Engineer: A tyrosine sits on a helix in the middle of our site on the target, a UspA domain protein from Desulfurivibrio. The binder is a nanobody, numbered sequentially rather than by an antibody scheme.

Target: MNFLVPHDGSEHAFRALEEAVKLSQKLGGETNIEVLIVVPDLCLVDVGIDECNIITNTLYKEAQGIKAKINEKLASLGTKAEVRIEAGSEVDSILKCADGCQADFIVIGAAGKHGSGRGRLGSVADKVVSKSDRSVMIIR

Starting nanobody: QVQLVESGGGLVQVGGSLRLSCVVSGSIFGLGAIGWYRQAPGKRREMVADIIDEGNIDYAGSVKGRFTISRDNAKKTSYLQMNNVKPEDTGVYYCRLLDRGTYWGQGTQVTVSS

Analyst: Every structure and outcome here is computed, with nothing measured in a lab. That tyrosine is the target's Tyr60, and the nanobody initially surrounds it with Ala33 from CDR1, Ile52 from CDR2 and Leu98 from CDR3.

Engineer: The first trial makes D53V, R100L and T102K. Binder Asp53 and Arg100 form salt bridges with target Lys61 and Asp41 respectively, and binder Thr102 hydrogen-bonds to the target's Ala87 backbone. What happens?

Analyst: The variant is predicted to bind worse and has no reliable pose. Removing complementary charges may be the cause. The starting design remains the current lead.

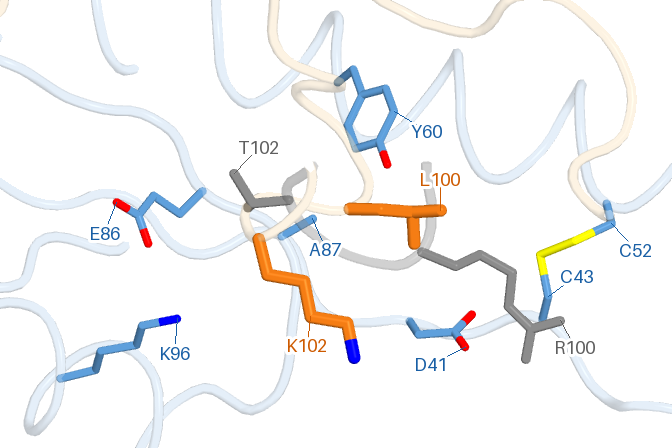
R100L and T102K overlaid on the earlier pose near target Asp41, Cys43 and Ala87, with old side chains gray, new ones orange and target residues blue. The close-ups each come from a single predicted structure, whose polar contacts are dashed; a bond that most other predictions lack is treated as absent in the text.

Engineer: What about D50N and N56S in CDR2? Binder Asp50 grazes target Gln64, and binder Asn56 rests against target Lys61.

Analyst: Computed binding goes down, so neither is kept. The placement is uncertain, but lost charge or a shorter side chain could be responsible.

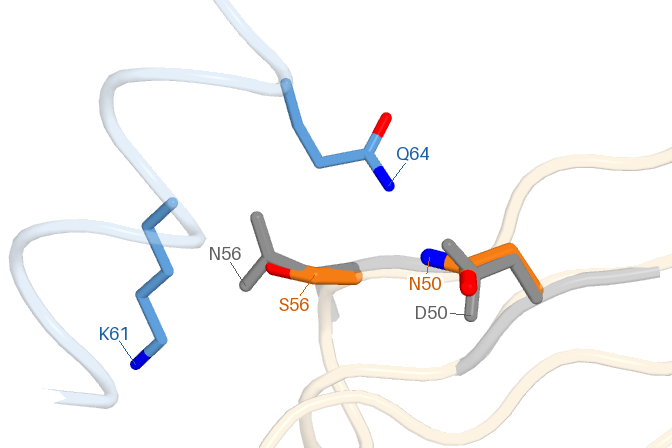
D50N and N56S on the earlier pose, beside target Lys61 and Gln64.

Engineer: And A33M with I52V? Both old residues touch target Tyr60, and the isoleucine also meets target Asn57 and Lys61.

Analyst: This is predicted to bind far better and becomes the current lead. Binder Met33 reaches target Tyr60, Gln64 and Ile85, while Val52 keeps the tyrosine and lysine contacts. Methionine plausibly fills space between helix and strand, though the valine may contribute too. Elsewhere, binder Arg100 leaves target Asp41 and Cys43 for Asn53.

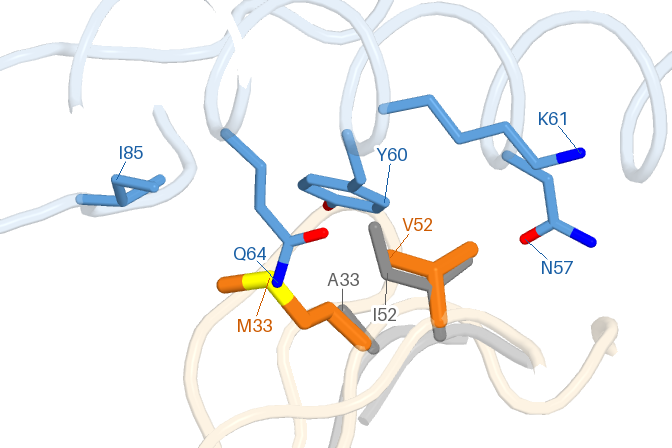
A33M and I52V among target Tyr60, Lys61, Gln64 and Ile85.

Engineer: Next come F29T, D50E and D58S. Binder Phe29 skims target Ile49 and Asn53, binder Asp50 skims target Gln64 and Lys67, and binder Asp58 pairs with that lysine.

Analyst: Computed binding goes up, and all three carry forward. Binder Thr29 touches target Ile49 and hydrogen-bonds to Asn53. Binder Glu50 bonds to target Gln64 and takes over the Lys67 salt bridge, perhaps through its longer reach, leaving Ser58 in light contact. Binder Arg100 also returns to target Asp41 and Cys43. No edit can take sole credit.

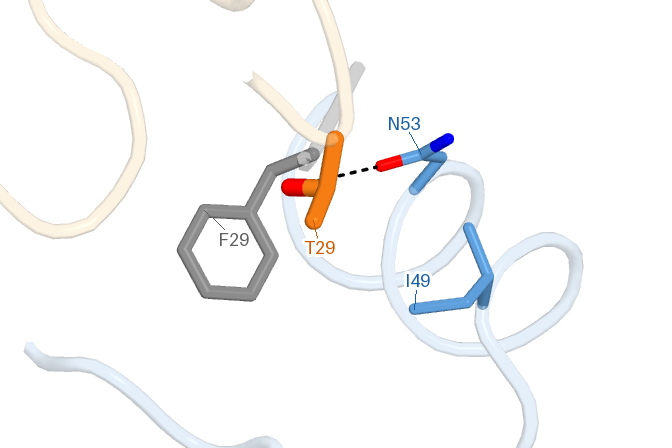
F29T beside target Ile49 and Asn53.

Engineer: How do M33N and L98E fare? Binder Met33 and Leu98 both lie against target Tyr60 and Ile85.

Analyst: They are predicted to be very harmful and are dropped. No dependable pose emerges. Polar side chains probably suit this hydrophobic patch poorly, since burying them means stripping away their water.

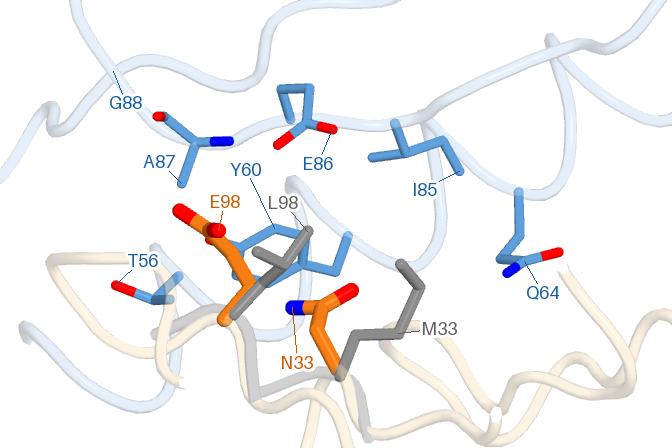
M33N and L98E on the earlier pose, around target Tyr60, Ile85 and Glu86.

Engineer: Take R96K, L98W and G101L in CDR3. Binder Arg96 bonds to the target's Ile85 backbone and pairs with its Glu86. Binder Leu98 lies between target Tyr60 and that strand, and binder Gly101 brushes target Ala87.

Analyst: Computed binding falls steeply, and the current lead stays. With no clear pose, I can only suggest that the larger residues crowd the strand, or that lysine cannot reproduce arginine's hydrogen bonding.

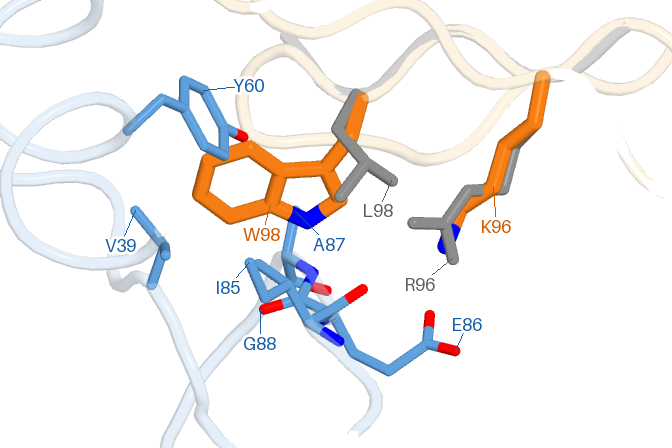
R96K and L98W on the earlier pose, near target Tyr60, Ile85 and Glu86.

Engineer: What of D53N and S58T? Binder Asp53 pairs with target Lys61, while binder Ser58 only grazes target Gln64 and Lys67.

Analyst: The variant is predicted to bind far worse and is set aside. Its pose is unresolved. Asparagine keeps aspartate's shape without its charge, so losing the salt bridge is a plausible cause, though threonine's added methyl could also matter.

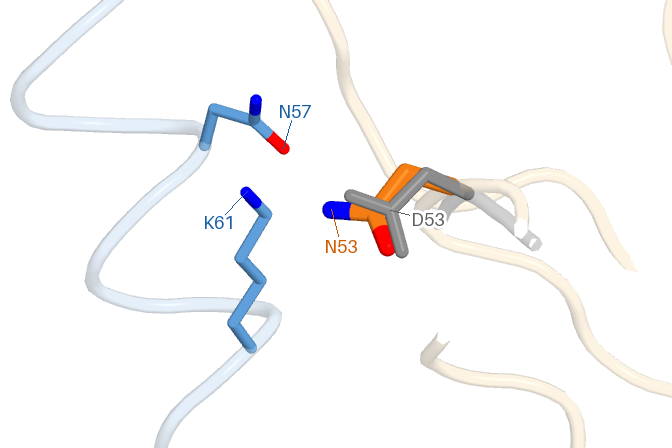
D53N on the earlier pose, beside target Asn57 and Lys61.

Engineer: Now E50S, D99L and R100N. Binder Glu50 holds target Gln64 and Lys67, and binder Asp99 brushes target Thr56 and Tyr60. The binder's Arg100 side chain spans target Asp41, Cys43 and Cys52.

Analyst: Together they are predicted to be very harmful, so none is kept. The nanobody has no convincing placement, possibly because short neutral residues cannot replace the salt bridges to target Lys67 and Asp41.

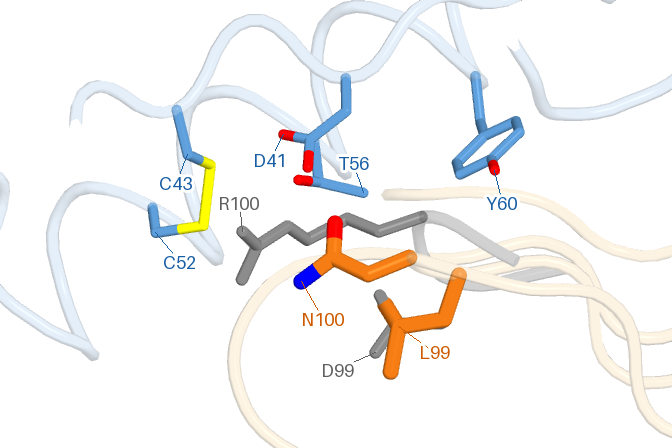
D99L and R100N on the earlier pose, near target Asp41, Cys43 and Tyr60.

Engineer: What about N56H, I57F and D99I? Binder Asn56 rests on target Lys61 and Gln64, binder Ile57 grazes that glutamine, and binder Asp99 still brushes target Thr56 and Tyr60.

Analyst: This set is predicted to bind better and becomes the current lead. The histidine and phenylalanine keep their predecessors' contacts, while the binder's Ile99 backbone hydrogen-bonds to target Tyr60. Binder Gly32 and Ser58 gain bonds to target Asn57 and Lys67 respectively, although binder Leu98 leaves target Ala87. The loops may simply settle more favorably.

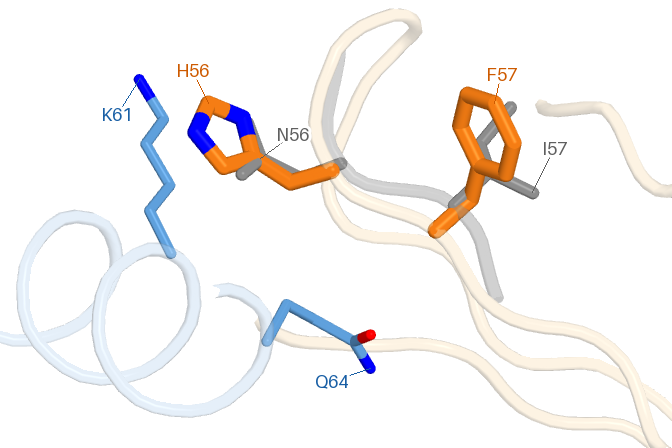
N56H and I57F beside target Lys61 and Gln64.

Engineer: Then T29Y, D53S and S58A? Binder Thr29 now only skims target Ile49 and Asn53. Binder Asp53 pairs with target Lys61, and binder Ser58 bonds to target Gln64 and Lys67.

Analyst: Computed binding drops sharply, and the edits are discarded. Binder Tyr29 lies against target Ile49, Cys52 and Asn53, but the Lys61 salt bridge and the old serine's bonds disappear, as does binder Glu50's bond to target Gln64. Those polar losses probably outweigh the added packing.

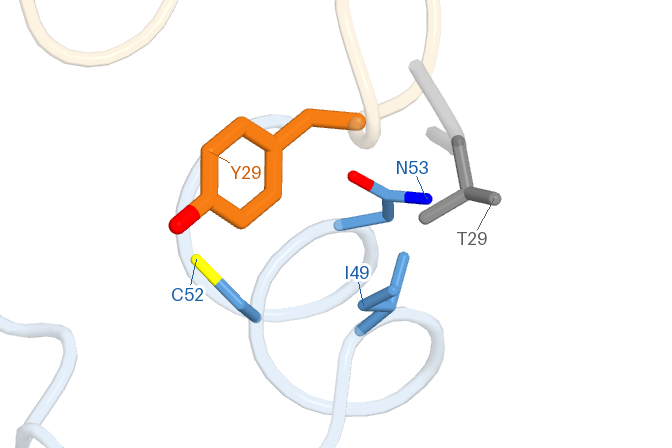
T29Y near target Ile49, Cys52 and Asn53.

Engineer: Consider E50Q and G101H. Binder Glu50 engages target Gln64 and Lys67, and binder Gly101 lightly touches target Ala87.

Analyst: The pair is predicted to bind far worse, leaving the current lead in place. No trustworthy pose appears. Glutamine cannot form a salt bridge, and histidine may strain a turn that suits glycine, so either could explain it.

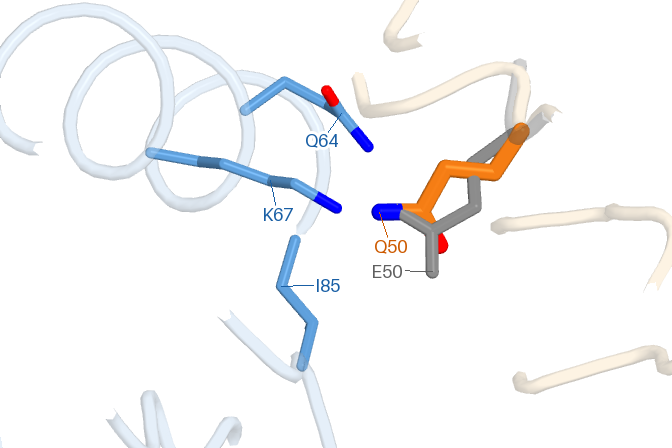
E50Q on the earlier pose, near target Gln64, Lys67 and Ile85.

Engineer: How about G32A, F57L and I99T? The backbones of binder Gly32 and Ile99 bond to target Asn57 and Tyr60 respectively, and binder Phe57 grazes target Gln64.

Analyst: They are predicted to be harmless but bring no gain, so the current lead stays. Binder Ala32 trades the backbone bond for contact with target Tyr60, the leucine remains peripheral, and the threonine keeps its backbone bond. That bond needs no particular side chain, which may explain some of the tolerance.

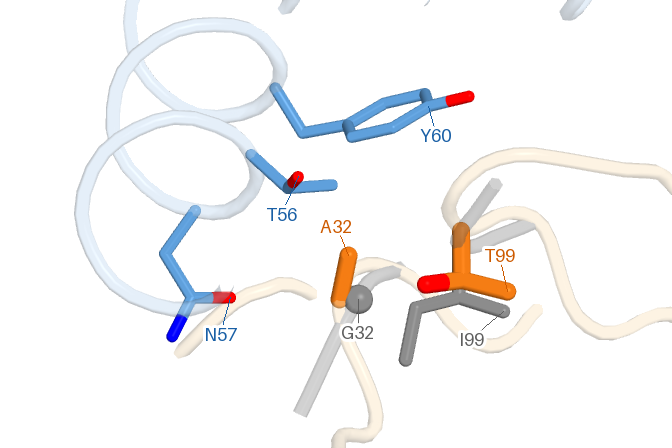
G32A and I99T around target Thr56, Asn57 and Tyr60.

Engineer: And F57N with R100Y? Binder Phe57 has just that glancing contact, while binder Arg100 lies across target Asp41, Cys43 and Cys52.

Analyst: Computed binding goes down, and neither carries forward. Binder Tyr100 keeps the cysteine contacts and bonds to target Asn53, but loses Asp41. A positive side chain may suit that acidic neighbor better, though the other edit could share the blame.

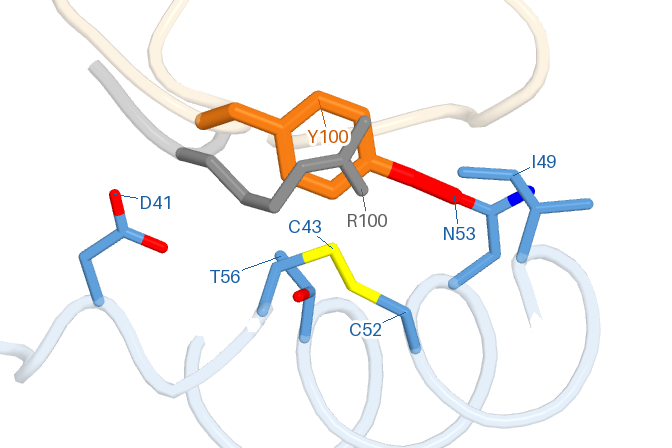
R100Y among target Asp41, Cys43, Cys52 and Asn53.

Engineer: Next are G30P, E50L and L98F. Binder Gly30 brushes target Asn53, binder Glu50 holds target Gln64 and Lys67, and binder Leu98 meets target Tyr60, Ile85 and Glu86.

Analyst: This variant is predicted to bind far worse and is dropped. Its placement is unclear. Proline restricts the backbone, leucine removes a charge and phenylalanine adds bulk, any of which might disrupt the fit.

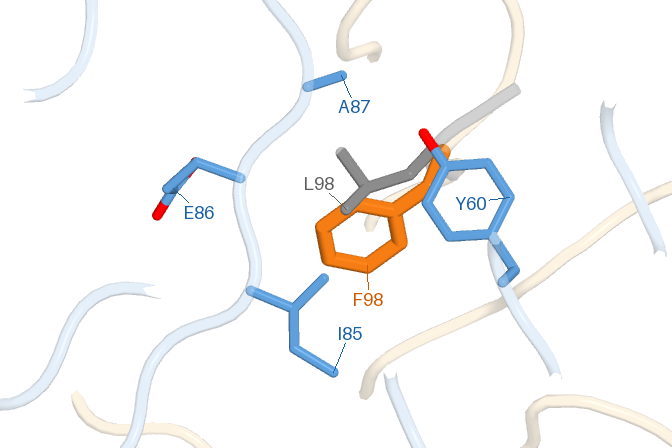
L98F on the earlier pose, beside target Tyr60, Ile85 and Glu86.

Engineer: What do R96Q and R100Q do? Binder Arg96 engages target Ile85 and Glu86, and binder Arg100 covers target Asp41 and the nearby cysteines.

Analyst: They are predicted to be very harmful, so both arginines stay. Binder Gln96 finds no lasting partner, while binder Gln100 touches target Cys43 and bonds to Asn53. Both acidic contacts are gone, suggesting that positive charge and reach matter in CDR3.

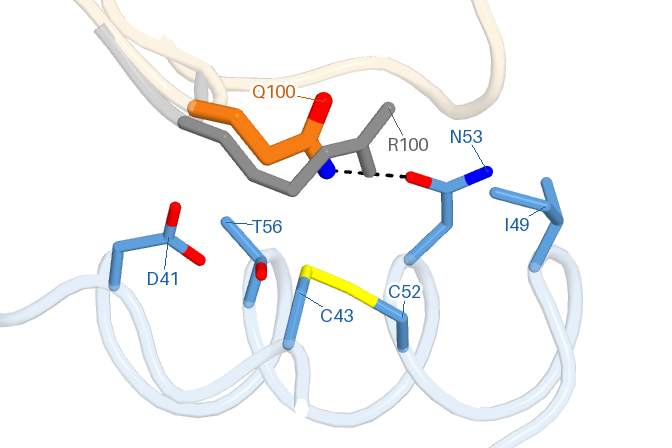
R100Q near target Asp41, Cys43 and Asn53.

Engineer: What about G32I and R100N? Binder Gly32 bonds through its backbone to target Asn57, and binder Arg100 contacts target Asp41, Cys43 and Cys52.

Analyst: Computed binding goes far down, and the current lead is unchanged. Binder Ile32 presses against target Thr56, Asn57 and Tyr60, while binder Asn100 retains only target Cys43. Binder Leu98 loses target Glu86, and binder Ile99 loses its bond to target Tyr60. The added bulk may displace CDR3, and asparagine seems too short.

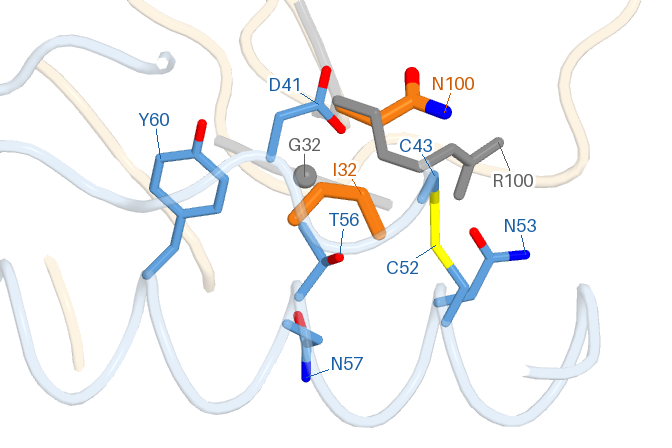
G32I and R100N with target Asp41, Cys43, Asn57 and Tyr60.

Engineer: And L31H, R96Y and T102Y? Binder Leu31 and Thr102 skim target Asn57 and Ala87 respectively, while binder Arg96 holds target Ile85 and Glu86.

Analyst: The combination is predicted to bind far worse and is not kept. Binder His31 stays peripheral, and Tyr96 has no stable contact. Binder Tyr102 takes up the bond to the target's Ile85 backbone and touches its Glu86, but probably cannot compensate for the missing salt bridge.

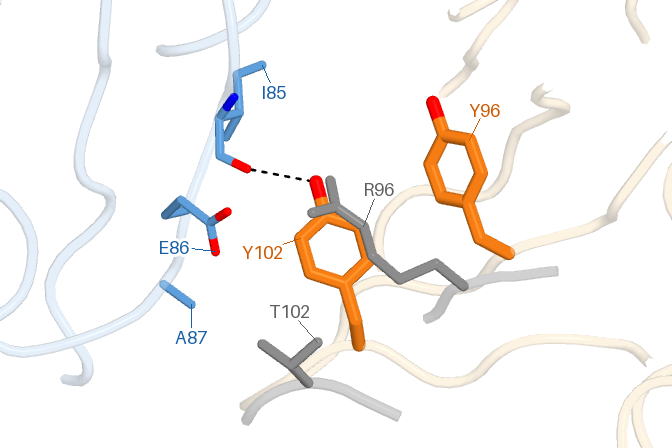
R96Y and T102Y beside target Ile85, Glu86 and Ala87.

Engineer: Which design comes out best overall?

Analyst: The one carrying F29T, A33M, D50E, I52V, N56H, I57F, D58S and D99I. It is predicted to bind far better than the start, with a confidently modelled interface.

Final nanobody: QVQLVESGGGLVQVGGSLRLSCVVSGSITGLGMIGWYRQAPGKRREMVAEIVDEGHFSYAGSVKGRFTISRDNAKKTSYLQMNNVKPEDTGVYYCRLLIRGTYWGQGTQVTVSS

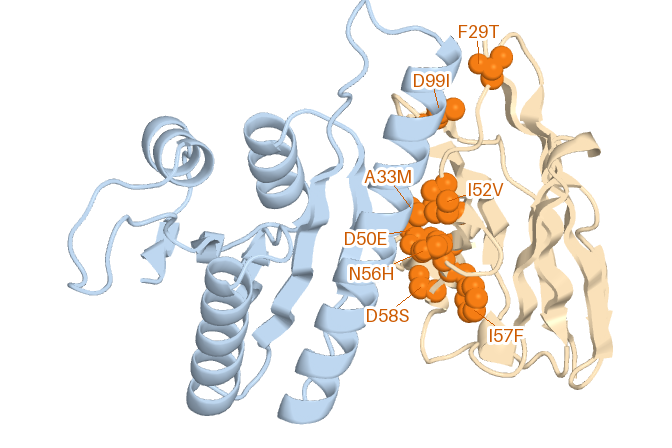
The final complex, with the target pale blue, the binder pale orange and side chains that differ from the start as orange spheres.

Engineer: So what does this target want from a binder?

Analyst: The predictions favor a hydrophobic center flanked by matched charges, although edits always come in groups, so individual preferences are inferences. Binder Met33, Val52 and Leu98 surround target Tyr60, with the methionine and leucine extending to target Ile85.

In CDR2, they favor acidic Glu50 and Asp53 facing target Lys67 and Lys61, supported by the binder's His56 and small, polar Ser58. In CDR3, they favor long, positive side chains: Arg96 for target Glu86 and the Ile85 backbone, and Arg100 for target Asp41 and the neighboring cysteines.

Binder positions 57 and 99 appear to allow some variety, while position 32 seems best kept small. The predictions argue against neutralizing the flanking charges, putting polar residues at 33 and 98, or enlarging 98 to an aromatic ring. Extra packing at the rim does not rescue computed binding in the variants that give up those charged contacts.